Target, an anti-sigma factor antagonist from an unclassified member of the Acaryochloridaceae: MSSTVIVLQPQNLLDGATSEILRQEINLALSQGADIILIDCQQLSYMDSSGLGSLVLALKSVREASCRLALCSLCPQVAFLFELTNTDQVFDIYVNRQAFDNHLQAT

Starting binder, a nanobody of 120 residues: QVQLQESGGGLVQPGGSLRLSCTASESIPNLRRNGWYRQISGKERELVARIRILTGGLDYSDSVKGRFTITRDNTKNTVYLQMNSLKRGDTAVYYCNANFPEYGEPSDIWGQGTQVTVSS

The site centred on target residues 76 to 93, where A79, F80 and E83 lay in a helix, N86 in a loop, D88, Q89 and V90 in another helical stretch, and F91 to I93 in the loop beyond. In the starting nanobody, R32 and R33 of CDR1 faced target D88 and its neighbours. Binder R52, L54 and T55 of CDR2 gathered around target E83, and binder N99, P101 and P106 of CDR3 met target Q89. Numbering is sequential along each chain and follows no antibody scheme. All structures and outcomes here were computed predictions, and none was measured in an experiment.

The first design carried R32Q and ranked lower than the start. The arginine had hydrogen-bonded to the backbone of target D88 and F91, whereas glutamine bonded to that of I93. Binder N30 and P101 found new contacts, but the hydrogen bonds from binder L54 to target E83 and from binder N99 to target Q89 disappeared. Arginine can donate to several carbonyl groups at once, which may have held the neighbouring loops in register.

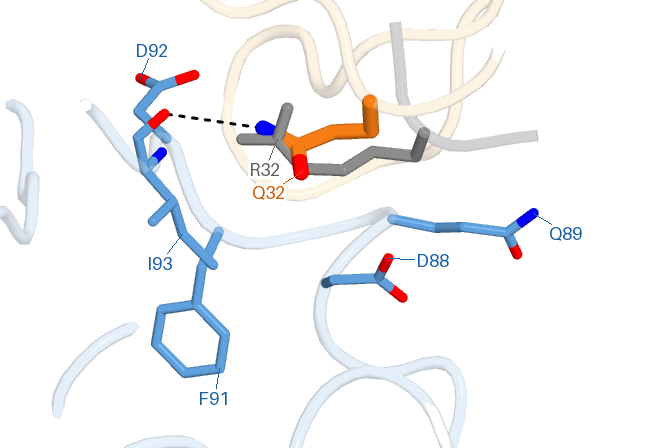
R32Q, with the old side chain in gray, the new one in orange, and target D88, Q89, F91, D92 and I93 in blue. The close-ups each come from a single predicted structure, whose polar contacts are dashed; only those that persist from model to model count as bonds in the text.

T55I came out behind in the prediction. Isoleucine still rested against target A79, F80 and E83, but the hydrogen bonds that threonine had made to E83 through its side chain and backbone were gone. Both residues are branched at the same carbon, so the missing hydroxyl was the likely cause.

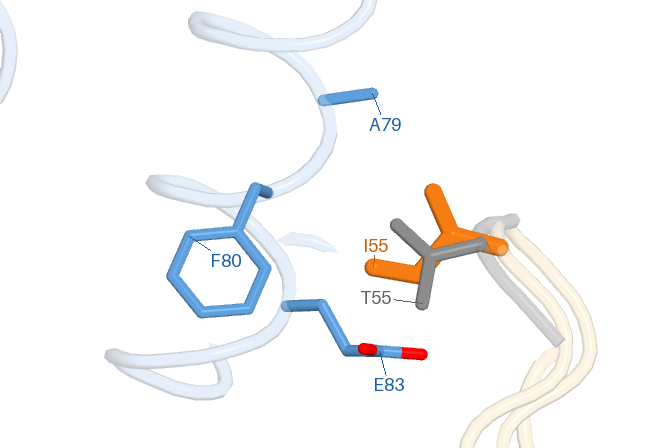
T55I beside target A79, F80 and E83.

F100Y left the ranking about where it was, and was not kept. Either ring only grazed target Q89, so the added hydroxyl apparently had little to act on.

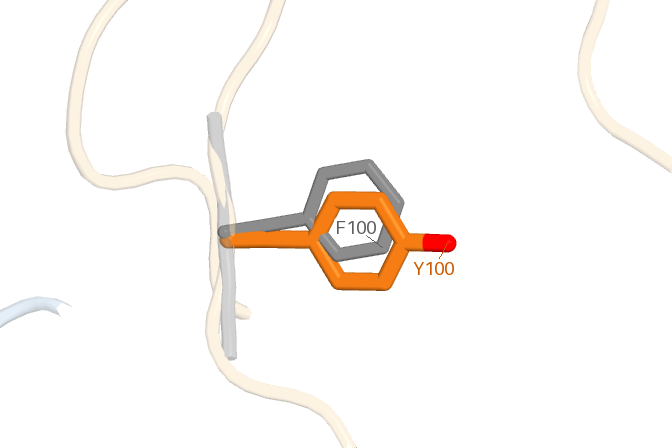
F100Y, with no target residue near enough to be drawn.

A design combining R32Q with N99Q ranked below the start. Binder Q32 touched target D88 without the arginine's hydrogen bonds to the backbone, and the longer amide at binder position 99 lost the bond to target Q89. New contacts from binder P29 and N30 to target Y94 evidently did not compensate. R32Q had already fallen behind alone, so the effect of N99Q remained uncertain.

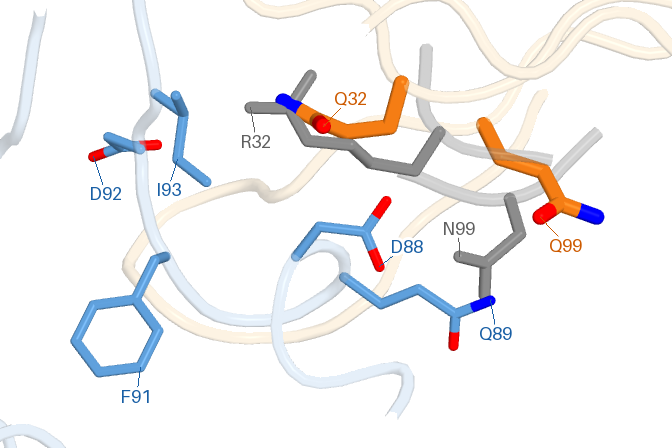
R32Q and N99Q with target D88, Q89, F91, D92 and I93.

With G104D, the design came out roughly level with the start, which remained the best design so far. Glycine had only brushed target R63 and V90. Aspartate reached target L59 and formed a salt bridge with R63, but it also lay close to the negative charge of target D92. Attraction and repulsion may have cancelled, since a new charge interacts with all its neighbours.

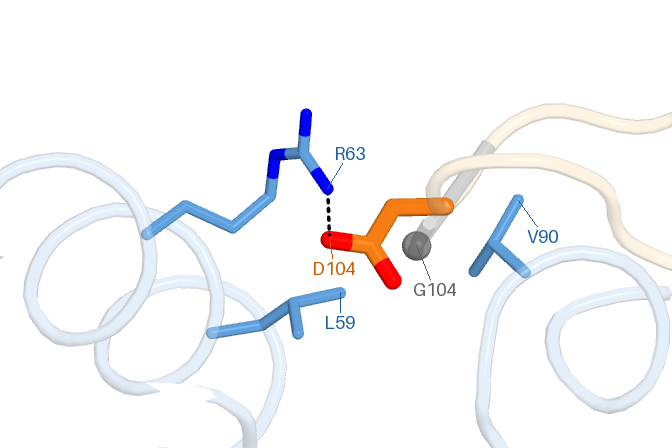
G104D near target L59, R63 and V90.

The pair I53R and L54Y ranked far lower. Binder I53 had hardly met the target, whereas L54 had nestled among target E83, D88 and I93 while its backbone hydrogen-bonded to E83. The mutant could not be placed reliably on the target, so its contacts were unknown. Tyrosine may have been too bulky for the leucine's place, although the added arginine could also have contributed.

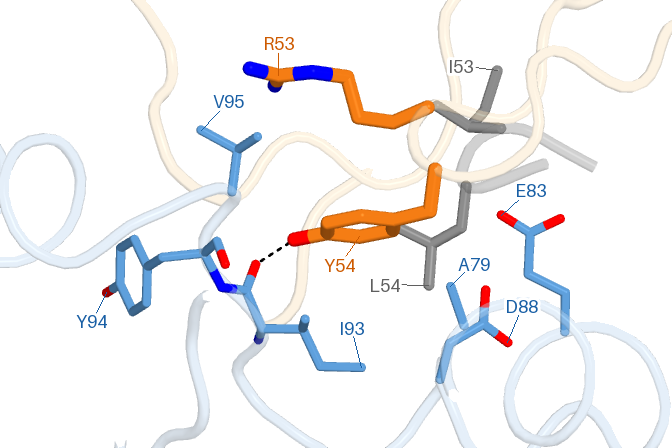
I53R and L54Y with target A79, E83, D88, I93, Y94 and V95.

N30H together with L54E fell far behind the start, and the prediction settled on no dependable arrangement. Binder N30 had made only glancing contact with target D92. Glutamate in place of binder L54 would have brought a negative charge between target E83 and D88, a plausible penalty, though the two mutations were not tested apart.

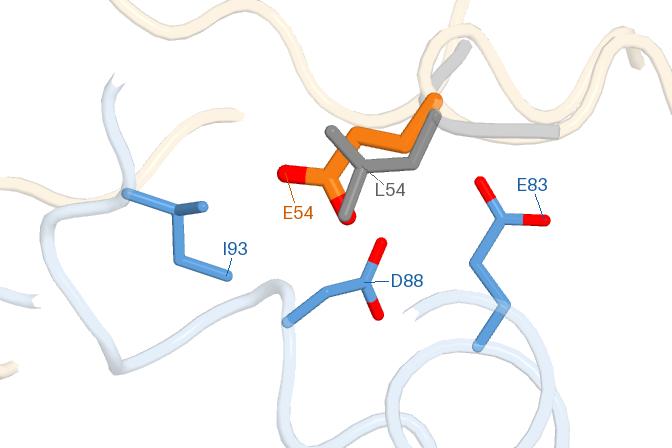
L54E laid onto the earlier design's pose, with target E83, D88 and I93.

The next design joined Y103G with D108E and came out ahead, becoming the best design so far. Binder Y103 had only skimmed target R63, and D108, like both new residues, had no consistent contact with the target. Binder R33 gained a hydrogen bond to the backbone of target E83, but that bond had also appeared with G104D, without benefit. The contacts therefore did not explain the gain, and neither mutation could be credited alone. Both were carried forward.

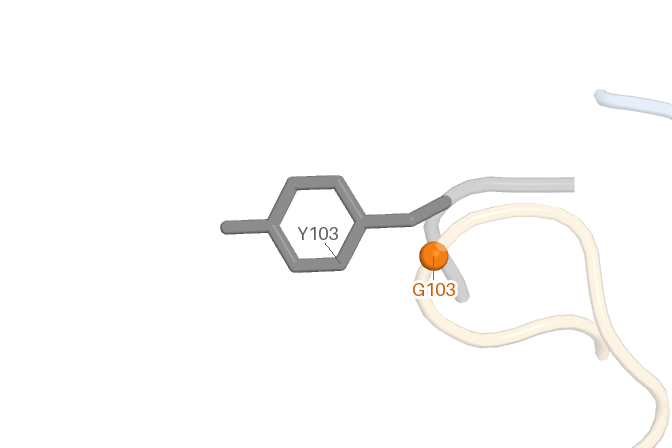
Y103G, with no target residue within drawing distance.

On this new background, L54S ranked far lower. The leucine had lain against target E83, D88 and I93, and with serine the nanobody had no well-defined placement. A small polar side chain presumably could not replace the nonpolar surface that leucine offered to I93 and to the carbon portions of the two acids.

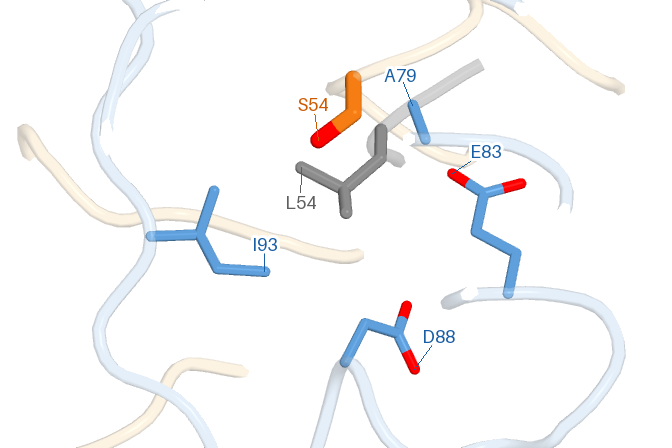
L54S among target A79, E83, D88 and I93.

G104K came out behind the best design so far. By now the backbone of binder G104 hydrogen-bonded to target R63. Lysine preserved that bond and binder G103 added its own, so lost contacts were not the explanation. A positive charge near R63, or the loss of glycine's flexibility in this version of the loop, may have been the cost.

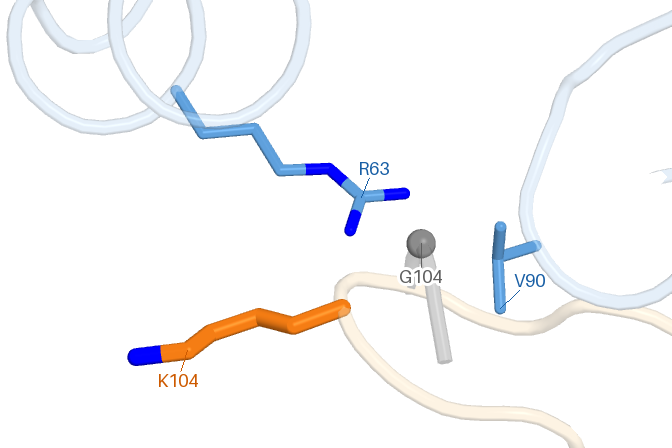
G104K beside target R63 and V90.

L54R dropped the design far down the ranking, and no trustworthy complex emerged. A positive charge might seem suited to target E83 and D88, but the leucine had also touched hydrophobic I93. The result suggested that fit and nonpolar character mattered more here than opposite charge.

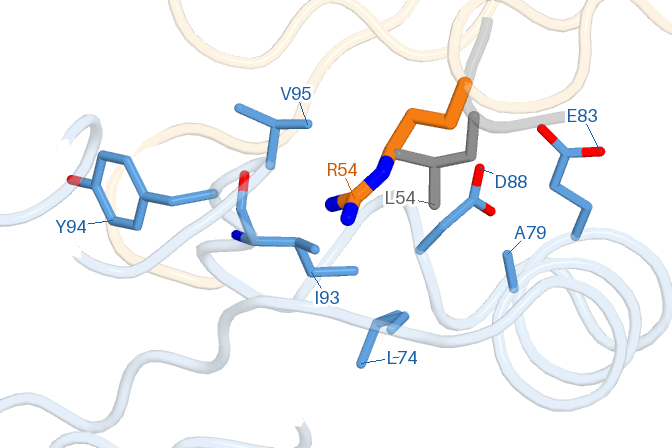
L54R laid onto the earlier design's pose, with target residues including A79, E83, D88 and I93.

The design with R32H ranked lower. Histidine kept the arginine's contact with target D88 and Q89 but made none of its hydrogen bonds to the backbone of D88 and F91. Binder R33 and R52 also lost their bonds to the backbone of target E83, while binder P29 and N30 picked up contacts with target Y94. Like glutamine, histidine probably lacked the reach and the array of donors that this position used.

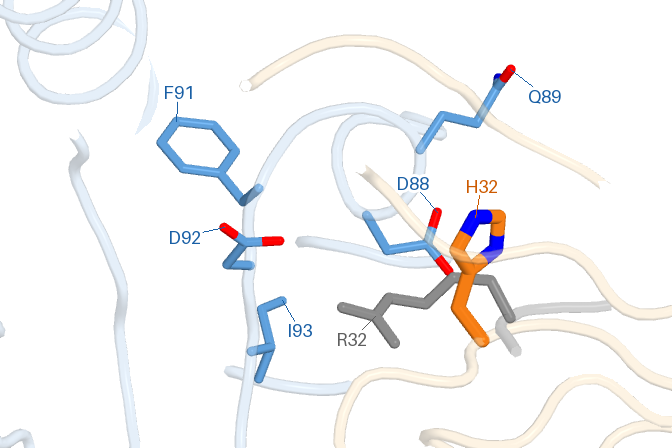
R32H with target D88, Q89, F91, D92 and I93.

R32G and R52Y, made together, came out far behind. They removed the arginine that bonded to the backbone of target D88 and F91 and the one that bonded to the backbone of E83, and the resulting pose was too uncertain to interpret. Earlier losses at binder position 32 made the glycine a suspect, but this design alone could not apportion the effect.

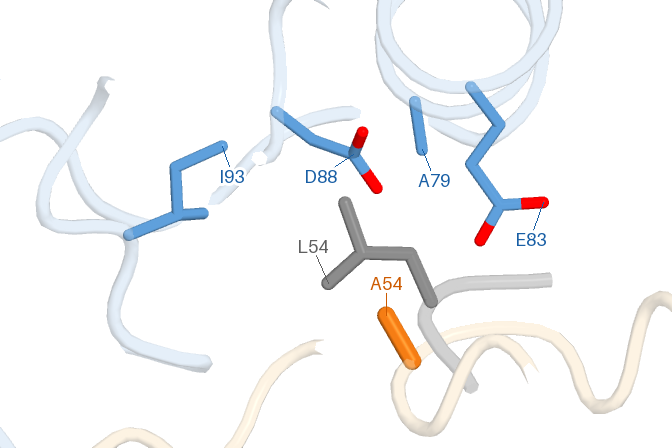
R32G and R52Y with target residues including E83, N86, D88 and F91.

R33T also ranked far lower, leaving the nanobody without a reliable position on the target. The arginine had formed a salt bridge with target D88 and hydrogen bonds to N86 and the backbone of E83. Threonine is short and neutral, and was probably unable to tie these parts of the site together.

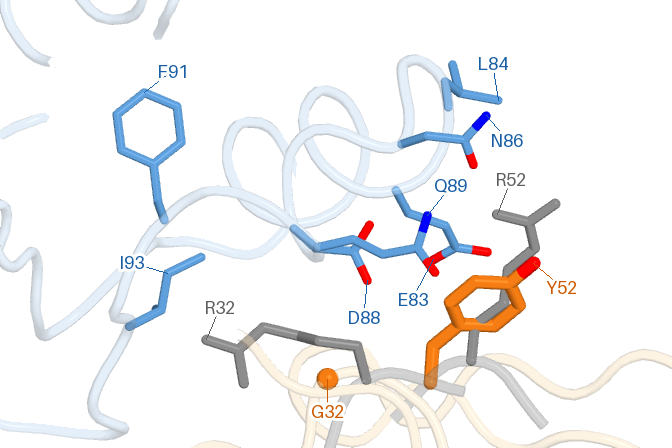
R33T with target E83, N86, D88 and Q89.

R52S fell behind in the prediction. Arginine had lain along target E83 and bonded to its backbone, while serine made a hydrogen bond to E83 without covering it. Binder R33 lost its bonds to target E83 and N86, and binder L54 lost its backbone bond to E83, suggesting that a large side chain at position 52 supported its neighbours.

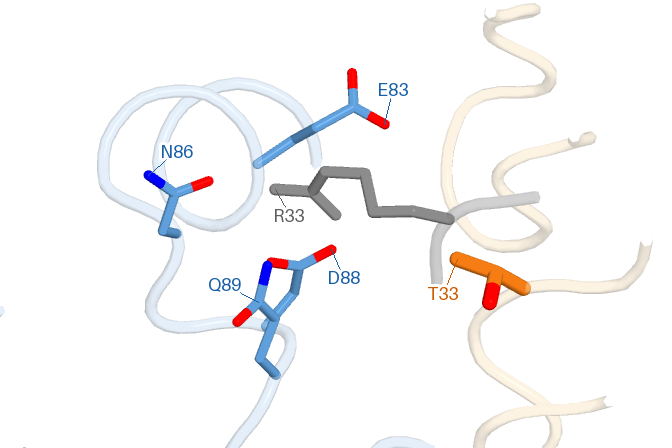
R52S near target E83, L84 and N86.

R52Y on its own ranked higher and was carried forward into the best design so far. Tyrosine gave up the hydrogen bond to the backbone of target E83 but stayed pressed against that residue, and binder R33 gained contact with target Q89. Taken with the serine result, this implied that covering E83 mattered more at this position than charge or hydrogen bonding. It also pointed to R32G, alone or in combination, as the source of the earlier pair's large loss.

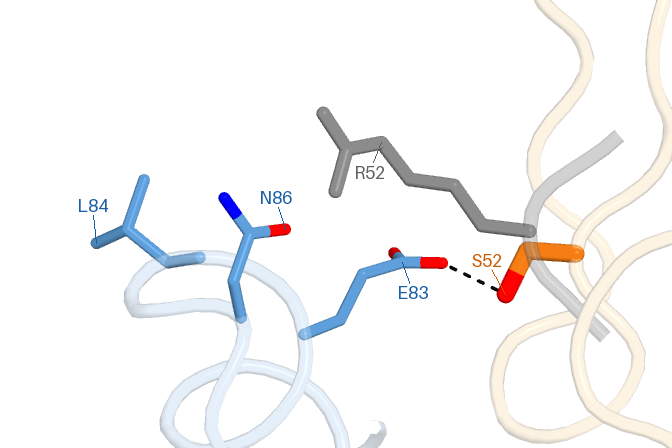
R52Y near target E83, L84 and N86.



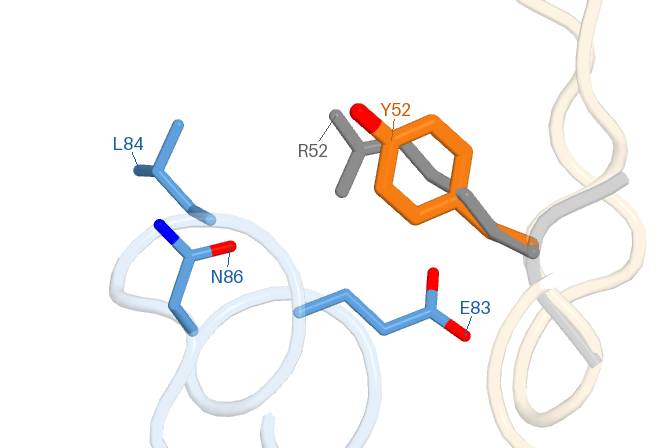
A close-up of R52Y with target E83, L84 and N86.

N99S came out ahead of that design and was kept. The asparagine, which had hydrogen-bonded to target Q89 at the start, by now scarcely reached it. Serine restored the bond, although binder L54 lost its contact with target D88. The short hydroxyl side chain may have suited the local geometry better than an amide.

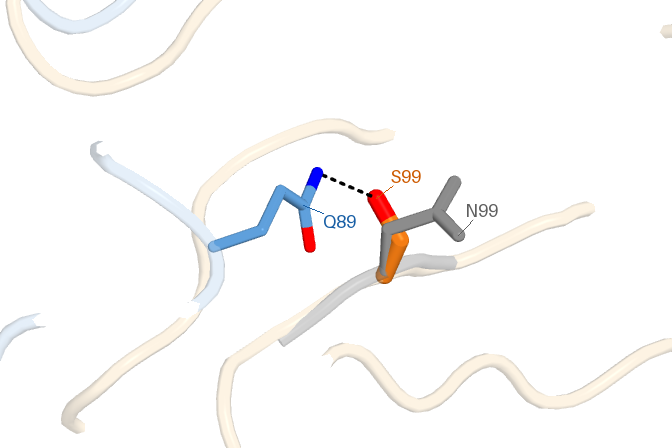
N99S beside target Q89.

The best design overall carried R52Y, N99S, Y103G and D108E. It ranked far higher than the start, and its interface was predicted with confidence.

Its sequence: QVQLQESGGGLVQPGGSLRLSCTASESIPNLRRNGWYRQISGKERELVARIYILTGGLDYSDSVKGRFTITRDNTKNTVYLQMNSLKRGDTAVYYCNASFPEGGEPSEIWGQGTQVTVSS

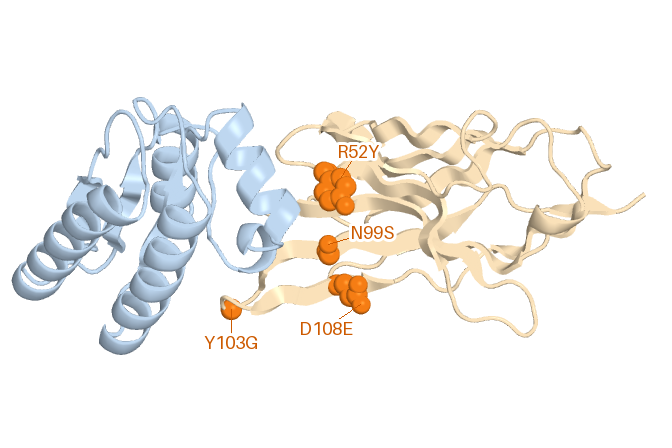
The whole final complex, with the target in pale blue, the binder in pale orange, and side chains that differ from the start as orange spheres.

Against this target, the predictions favored a binder anchored by two arginines in CDR1: R32, bonding to the backbone of target D88 and F91, and R33, linking target E83, N86 and D88. In CDR2 they favored leucine at 54 against target E83 and I93, threonine at 55 with its hydroxyl available to E83, and a large side chain over E83 at 52, where tyrosine did best. In CDR3 they favored a small hydrogen-bonding serine at 99 facing target Q89, and G103 with E108 as a pair, for reasons the contacts left open. Binder P101 and P106 rested on target Q89 and V90 but were never varied.

The changes to avoid were shortening either CDR1 arginine, removing the hydroxyl at 55, shrinking residue 52 and, most consistently, replacing L54, where every design with a small, charged or aromatic substitute fell far behind. Adding a charge at binder position 104 brought no predicted advantage over glycine, even when it formed a salt bridge.